The target was an anti-sigma factor antagonist from Acidobacteriota, possibly a single domain of the full protein. Proteins of this family help bacteria control which genes are transcribed.

Target sequence: MKITKRDHEGITILYPEGKITLGDGDQELGEAVRTVLEAGSRRIILNLSKVSYLDSSGVGELVGCYTSIKNKGGELRICGMNSRIFNLITMTSLHSVFDVKETEEESLAGF

The binder was a nanobody, a single antibody domain that reaches its target mainly through three loops, CDR1 to CDR3.

Starting design: EVQLVESGGGVVQPGGSLRLSCVASRITIRHRMMAWYRQTPGNQRDWLATITSKGYTLYADSVKGRFTVSRDNAKNTVYLQMNSLRPEDTALYYCRDLPEFYWGQGTLVTVSS

Residues were numbered sequentially along each chain, not by an antibody scheme. Every effect on binding described here came from a structure prediction model, not from a laboratory test, and the structures were computed too. Whether any of these designs really binds is unknown.

In the starting model, the nanobody sat on a mostly helical surface of the target. From CDR1, Met33 packed on the target's Val59 and Thr92. From CDR2, Thr52 lay against target Gly60 and Val63, Lys54 formed a salt bridge with target Glu61, Tyr56 packed on target Gly64, and Leu58 filled a greasy patch made by target Val63, Tyr66 and Val97. From CDR3, Leu98 touched target Thr92, Pro99 touched target Ser56, and Phe101 touched target Met91. Two framework residues helped: Tyr37 hydrogen-bonded to target Ser93, and Trp47 packed on target Ser93 and Val97.

Each mutant below was built on the reference, meaning the best design up to that point. Before reading each outcome, try to guess it.

## Mutant 1: Phe101Ile

This mutation replaced the aromatic ring of CDR3 residue 101, which packed on target Met91, with a smaller aliphatic side chain. Given Phe101Ile, the variant was expected to roughly equal the reference in binding the target, and the reference was kept. Ile101 made no steady contact with the target, so the ring's contact with Met91 probably contributed little in this context.

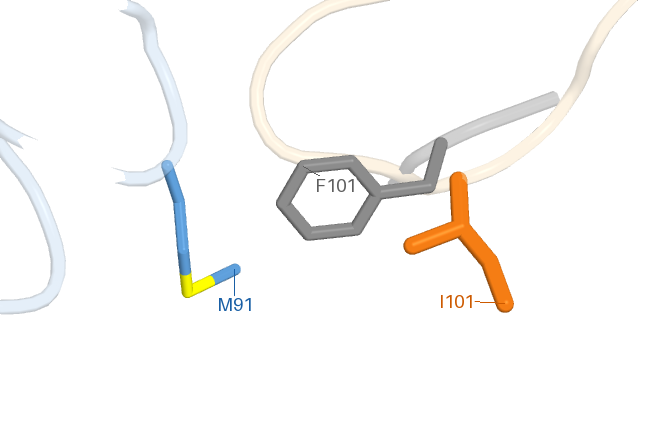
Close-up of Phe101Ile, with the old side chain in gray, the new one in orange and target Met91 in blue. Dashes in these pictures mark polar contacts in a single prediction; the text goes by what most predictions agree on, which may be fewer bonds.

## Mutant 2: Thr52Pro + Leu98Tyr

Thr52 in CDR2 packed on target Gly60 and Val63, while Leu98 in CDR3 packed on target Thr92. Thr52Pro + Leu98Tyr, predicted effect: strongly unfavorable for binding. The reference stood. The model could not place this mutant with confidence, so there were no new contacts to read. Proline's rigidity or tyrosine's bulk may have been at fault, but the pair cannot be separated.

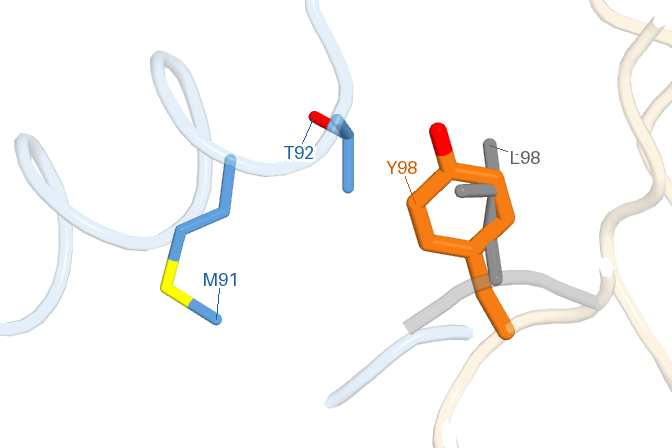
Close-up of Leu98Tyr, laid onto the earlier design's pose, with target Met91 and Thr92.

## Mutant 3: Leu58Phe + Leu98Gln

Leu58 in CDR2 packed on target Val63, Tyr66 and Val97, and Leu98 again touched target Thr92. The Leu58Phe + Leu98Gln mutant was predicted to bind the target far less tightly than the reference, which stayed in place. The model gave no trustworthy placement. Phenylalanine is bulkier than leucine and glutamine is polar; either change might have hurt.

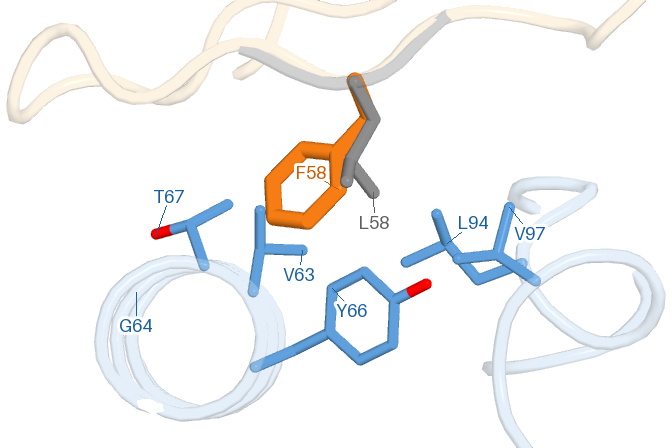
Close-up of Leu58Phe, laid onto the earlier design's pose, with target Val63, Gly64, Tyr66, Thr67, Leu94 and Val97.

## Mutant 4: Thr52Leu + Thr57Arg

Thr52 packed on target Gly60 and Val63; its CDR2 neighbor Thr57 only grazed target Thr67. The binder with Thr52Leu + Thr57Arg was predicted to be a much weaker hit than the reference, so neither mutation was carried forward. With no reliable pose, the contacts could not explain the drop. Both new side chains were larger, which may have crowded this stretch of the loop.

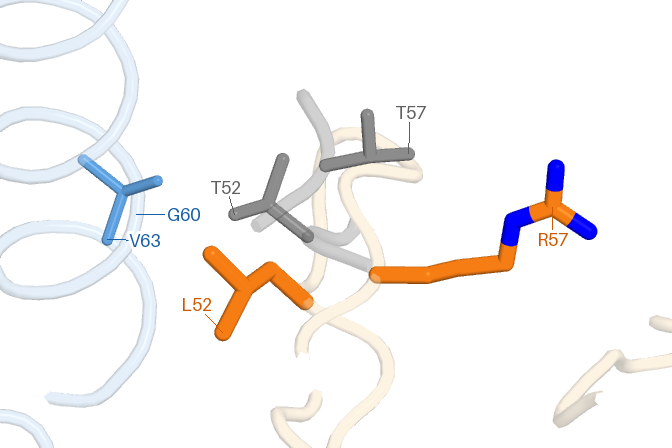
Close-up of Thr52Leu + Thr57Arg, with target Gly60 and Val63.

## Mutant 5: Met33Gln + Leu58Arg

Met33 in CDR1 packed on target Val59 and Thr92, and Leu58 on target Val63, Tyr66 and Val97. Given Met33Gln + Leu58Arg, the variant was expected to fall far short of the reference in binding the target, and the reference was unchanged. Again the model settled on no dependable pose. Both mutations put polar groups where greasy ones had been, and arginine's charge probably suited the patch around target Val63 and Val97 poorly.

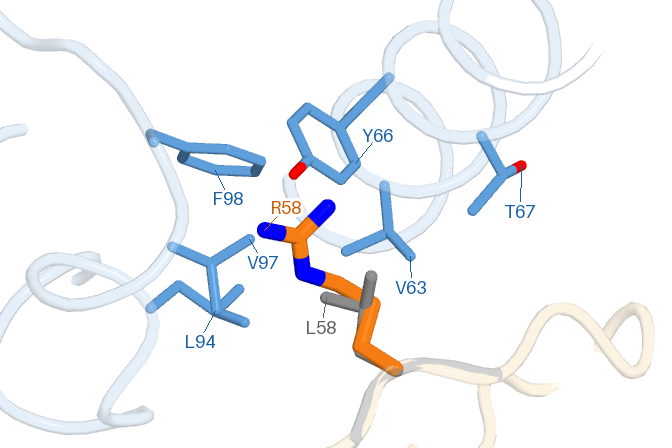
Close-up of Leu58Arg, laid onto the earlier design's pose, with target Val63, Tyr66, Thr67, Leu94, Val97 and Phe98.

## Mutant 6: Leu58Met

Here position 58 was tested alone, trading leucine's contacts with target Val63, Tyr66 and Val97 for those of a longer, unbranched, still greasy side chain. Leu58Met, predicted effect: strongly unfavorable for binding. The reference held. No confident placement emerged, but since nothing else had changed, the loss belonged to this mutation. Greasiness alone was apparently not enough; shape seemed to matter too.

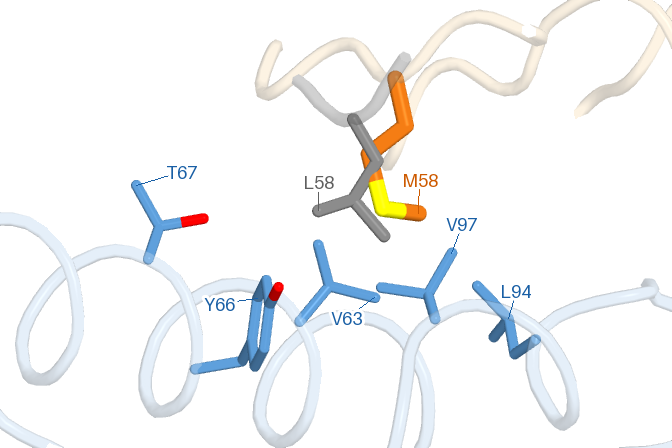
Close-up of Leu58Met, with target Val63, Tyr66, Thr67, Leu94 and Val97.

## Mutant 7: Pro99Leu

Pro99 in CDR3 packed on target Ser56. The Pro99Leu mutant was predicted to bind the target far more tightly than the reference, and it became the new reference. Leu99 itself merely brushed target Ser56. The gains lay beside it: the backbone of Leu98 hydrogen-bonded to target Ser56, and Phe101 now also packed on target Leu88. Removing proline, whose ring stiffens the backbone, may have let the loop settle better.

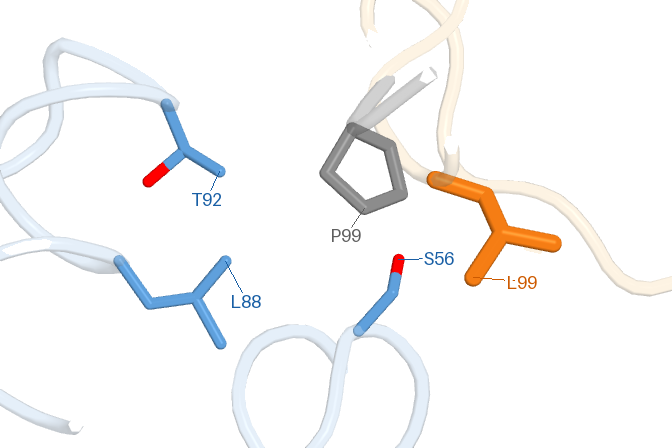
Close-up of Pro99Leu, with target Ser56, Leu88 and Thr92.

## Mutant 8: Thr52Asn + Leu58Phe

In the new reference, Thr52 still packed on target Gly60 and Val63, and Leu58 on target Val63, Tyr66 and Val97. The binder with Thr52Asn + Leu58Phe was predicted to be a much weaker hit than the reference, which was retained. The model offered no firm pose. Phenylalanine's extra bulk may again have been a poor fit, though asparagine could share the blame.

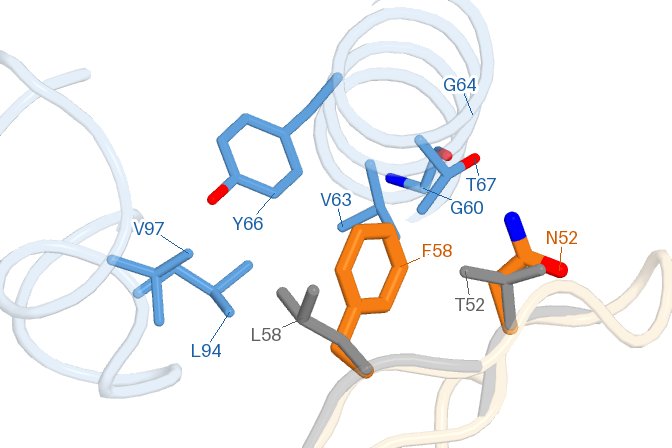
Close-up of Thr52Asn + Leu58Phe, laid onto the earlier design's pose, with target Gly60, Val63, Gly64, Tyr66, Thr67, Leu94 and Val97.

## Mutant 9: Thr52Leu + Arg96Phe

Thr52 kept its contacts with target Gly60 and Val63. Arg96 in CDR3 was, in this reference, hydrogen-bonding through its side chain to the backbone of target Met91. Given Thr52Leu + Arg96Phe, the variant was expected to fall far short of the reference in binding the target, and it was set aside. No pose could be trusted. Phenylalanine cannot make arginine's hydrogen bond, a likely cost, but Leu52 was present as well.

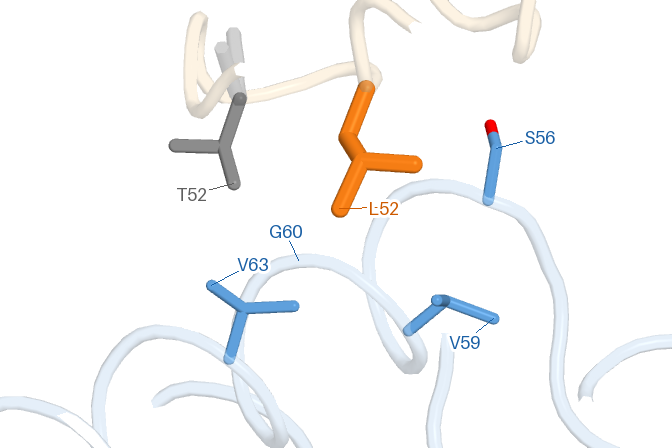
Close-up of Thr52Leu, with target Ser56, Val59, Gly60 and Val63.

## Mutant 10: Met33Leu

Met33 packed on target Val59 and Thr92. Met33Leu, predicted effect: unfavorable for binding, though less severely than in many earlier mutants. The reference stayed. Leu33 packed on target Val59 and Gly60, its backbone hydrogen-bonded to target Ser56, and Leu99 now packed on Ser56. In exchange, Leu98 lost its backbone hydrogen bond to Ser56, Tyr37 its packing on target Ser93, and Phe101 its packing on target Leu88. Those losses may have outweighed the gains.

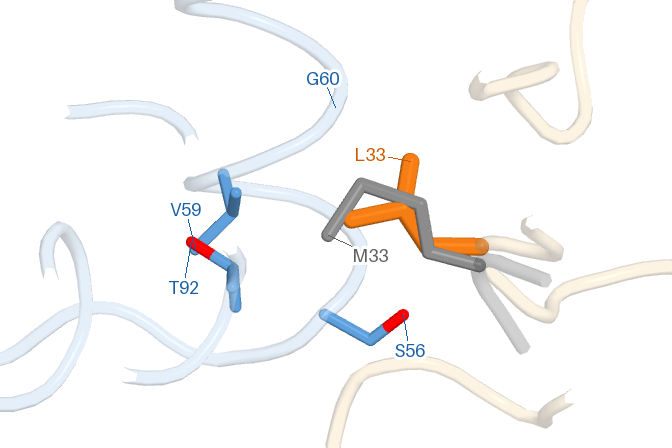
Close-up of Met33Leu, with target Ser56, Val59, Gly60 and Thr92.

## Mutant 11: Leu58Trp + Phe101Met

Leu58 packed on target Val63, Tyr66 and Val97; Phe101 packed on target Leu88, Met91 and Thr92. The Leu58Trp + Phe101Met mutant was predicted to bind the target far less tightly than the reference, which did not change. The model reached no confident pose. Tryptophan is much larger than leucine and may have overfilled the patch, but the two mutations were not separated.

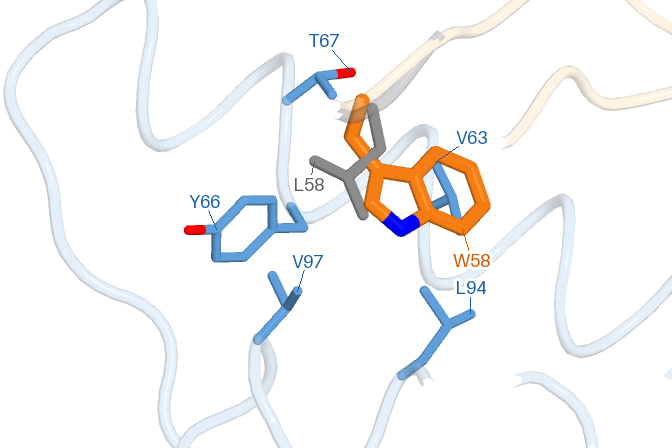
Close-up of Leu58Trp, laid onto the earlier design's pose, with target Val63, Tyr66, Thr67, Leu94 and Val97.

## Mutant 12: Met33Leu + Leu98Glu

Met33 packed on target Val59 and Thr92. Leu98 packed on target Thr92 and hydrogen-bonded through its backbone to target Ser56. The binder with Met33Leu + Leu98Glu was predicted to be a stronger hit than the reference, and both mutations were carried forward. Leu33 packed on target Val59, Glu98 on target Thr92, and Trp47 additionally on target Leu94. Because Met33Leu alone had scored worse on this same background, the gain depended on Glu98, either by itself or in partnership with Leu33. The contacts did not show why.

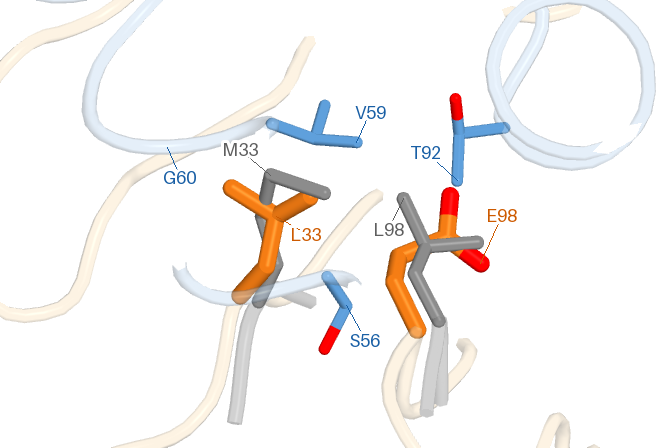
Close-up of Met33Leu + Leu98Glu, with target Ser56, Val59, Gly60 and Thr92.

## Mutant 13: Arg96Met

Arg96 hydrogen-bonded through its side chain to the backbone of target Met91. Given Arg96Met, the variant was expected to fall far short of the reference in binding the target, so Arg96 was kept. Met96 made no steady target contact. The backbones of His31 and Leu33 gained hydrogen bonds to target Ser56, and Trp47 gained one to target Ser93, but Leu33 no longer packed on target Val59 and Tyr37 lost its contacts with Ser93. Methionine could not replace arginine's hydrogen bond, which probably mattered.

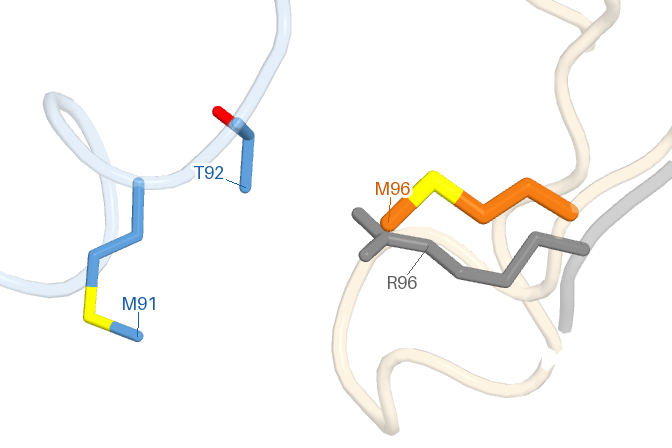
Close-up of Arg96Met, with target Met91 and Thr92.

## Mutant 14: Leu99Val

Leu99 barely reached target Ser56. Leu99Val, predicted effect: favorable for binding. This mutant became the reference. Val99 packed on target Ser56, and the backbone of Glu98 hydrogen-bonded to the same serine. The smaller side chain may have allowed a closer approach.

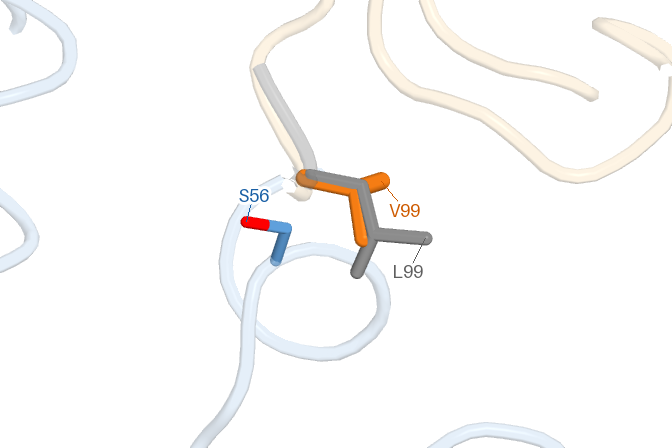
Close-up of Leu99Val, with target Ser56.

## Mutant 15: Thr57Ser

Thr57 made only marginal contact with target Thr67. The Thr57Ser mutant was predicted to bind the target about as well as the reference, which was left as it was. Ser57 had the same marginal contact, so removing one methyl group here probably changed little that the target could feel.

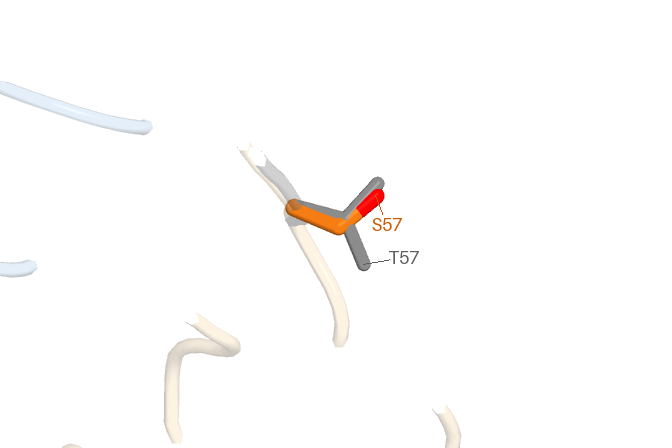
Close-up of Thr57Ser, where no target residue is close enough to be drawn.

## Mutant 16: Glu98Tyr

Glu98 hydrogen-bonded through its backbone to target Ser56. The binder with Glu98Tyr was predicted to be a much weaker hit than the reference, and Glu98 stayed. Yet Tyr98 kept that backbone bond, packed on target Thr92 and added a side-chain hydrogen bond to Thr92's backbone. Leu33 also gained packing on target Gly60, and Phe101 on target Leu88; only Trp47's packing on target Leu94 was lost. The contacts did not account for so large a drop.

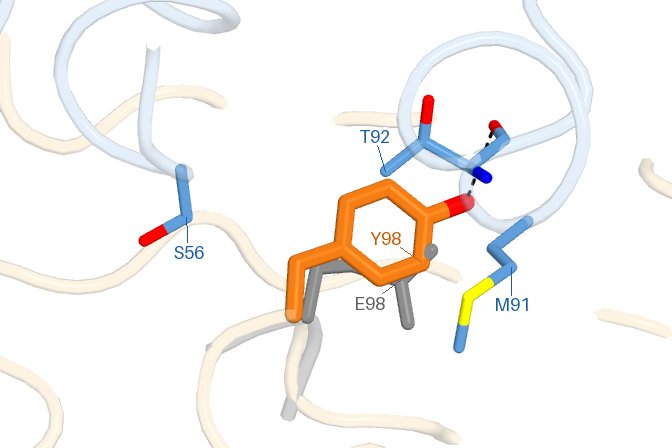
Close-up of Glu98Tyr, with target Ser56, Met91 and Thr92.

## Mutant 17: Val99Thr

Val99 packed on target Ser56. Given Val99Thr, the variant was expected to roughly equal the reference in binding the target, and the reference remained. Thr99 hydrogen-bonded to target Ser56, while the backbone of Glu98 lost its own bond to that serine. The two side chains are similar in size, and the gain and loss may have balanced.

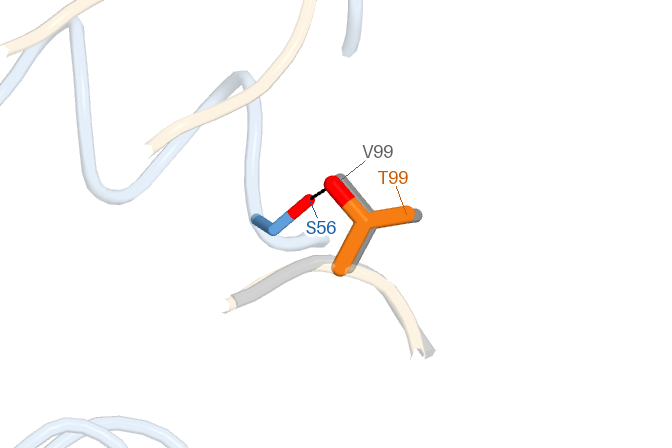
Close-up of Val99Thr, with target Ser56.

## The best design and what this target wants

The best design was the Leu99Val mutant, which differed from the start by Met33Leu + Leu98Glu + Pro99Val and was predicted to bind far better.

Final design: EVQLVESGGGVVQPGGSLRLSCVASRITIRHRLMAWYRQTPGNQRDWLATITSKGYTLYADSVKGRFTVSRDNAKNTVYLQMNSLRPEDTALYYCRDEVEFYWGQGTLVTVSS

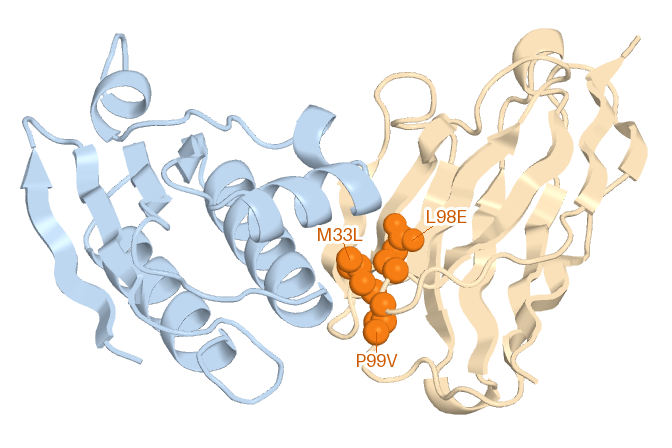
The whole final complex, with the target in pale blue, the binder in pale orange and the side chains that differ from the start as orange spheres.

The predictions favored leucine at position 58, against the greasy patch of target Val63, Tyr66 and Val97. Methionine failed there alone; phenylalanine, arginine and tryptophan failed only in combinations. They also favored arginine at 96, to hold the backbone of target Met91: methionine failed alone, and phenylalanine alongside another mutation.

Near target Ser56, position 99 favored a compact valine or threonine over leucine, and leucine over the original proline. At 98, glutamate was favored over tyrosine, for reasons the contacts left open. Leucine at 33 was useful only alongside Glu98.

Thr52, against target Gly60 and Val63, was best left alone: proline, leucine and asparagine all accompanied large predicted losses, though never as single mutations. Position 57 tolerated serine, while arginine there was tested only beside Leu52. Phe101 could become isoleucine at little predicted cost in the starting design, but that was not retested later. Lys54, which paired with target Glu61, was never varied, nor were Tyr37, Trp47 and Tyr56, so keeping them is the cautious choice rather than a tested lesson.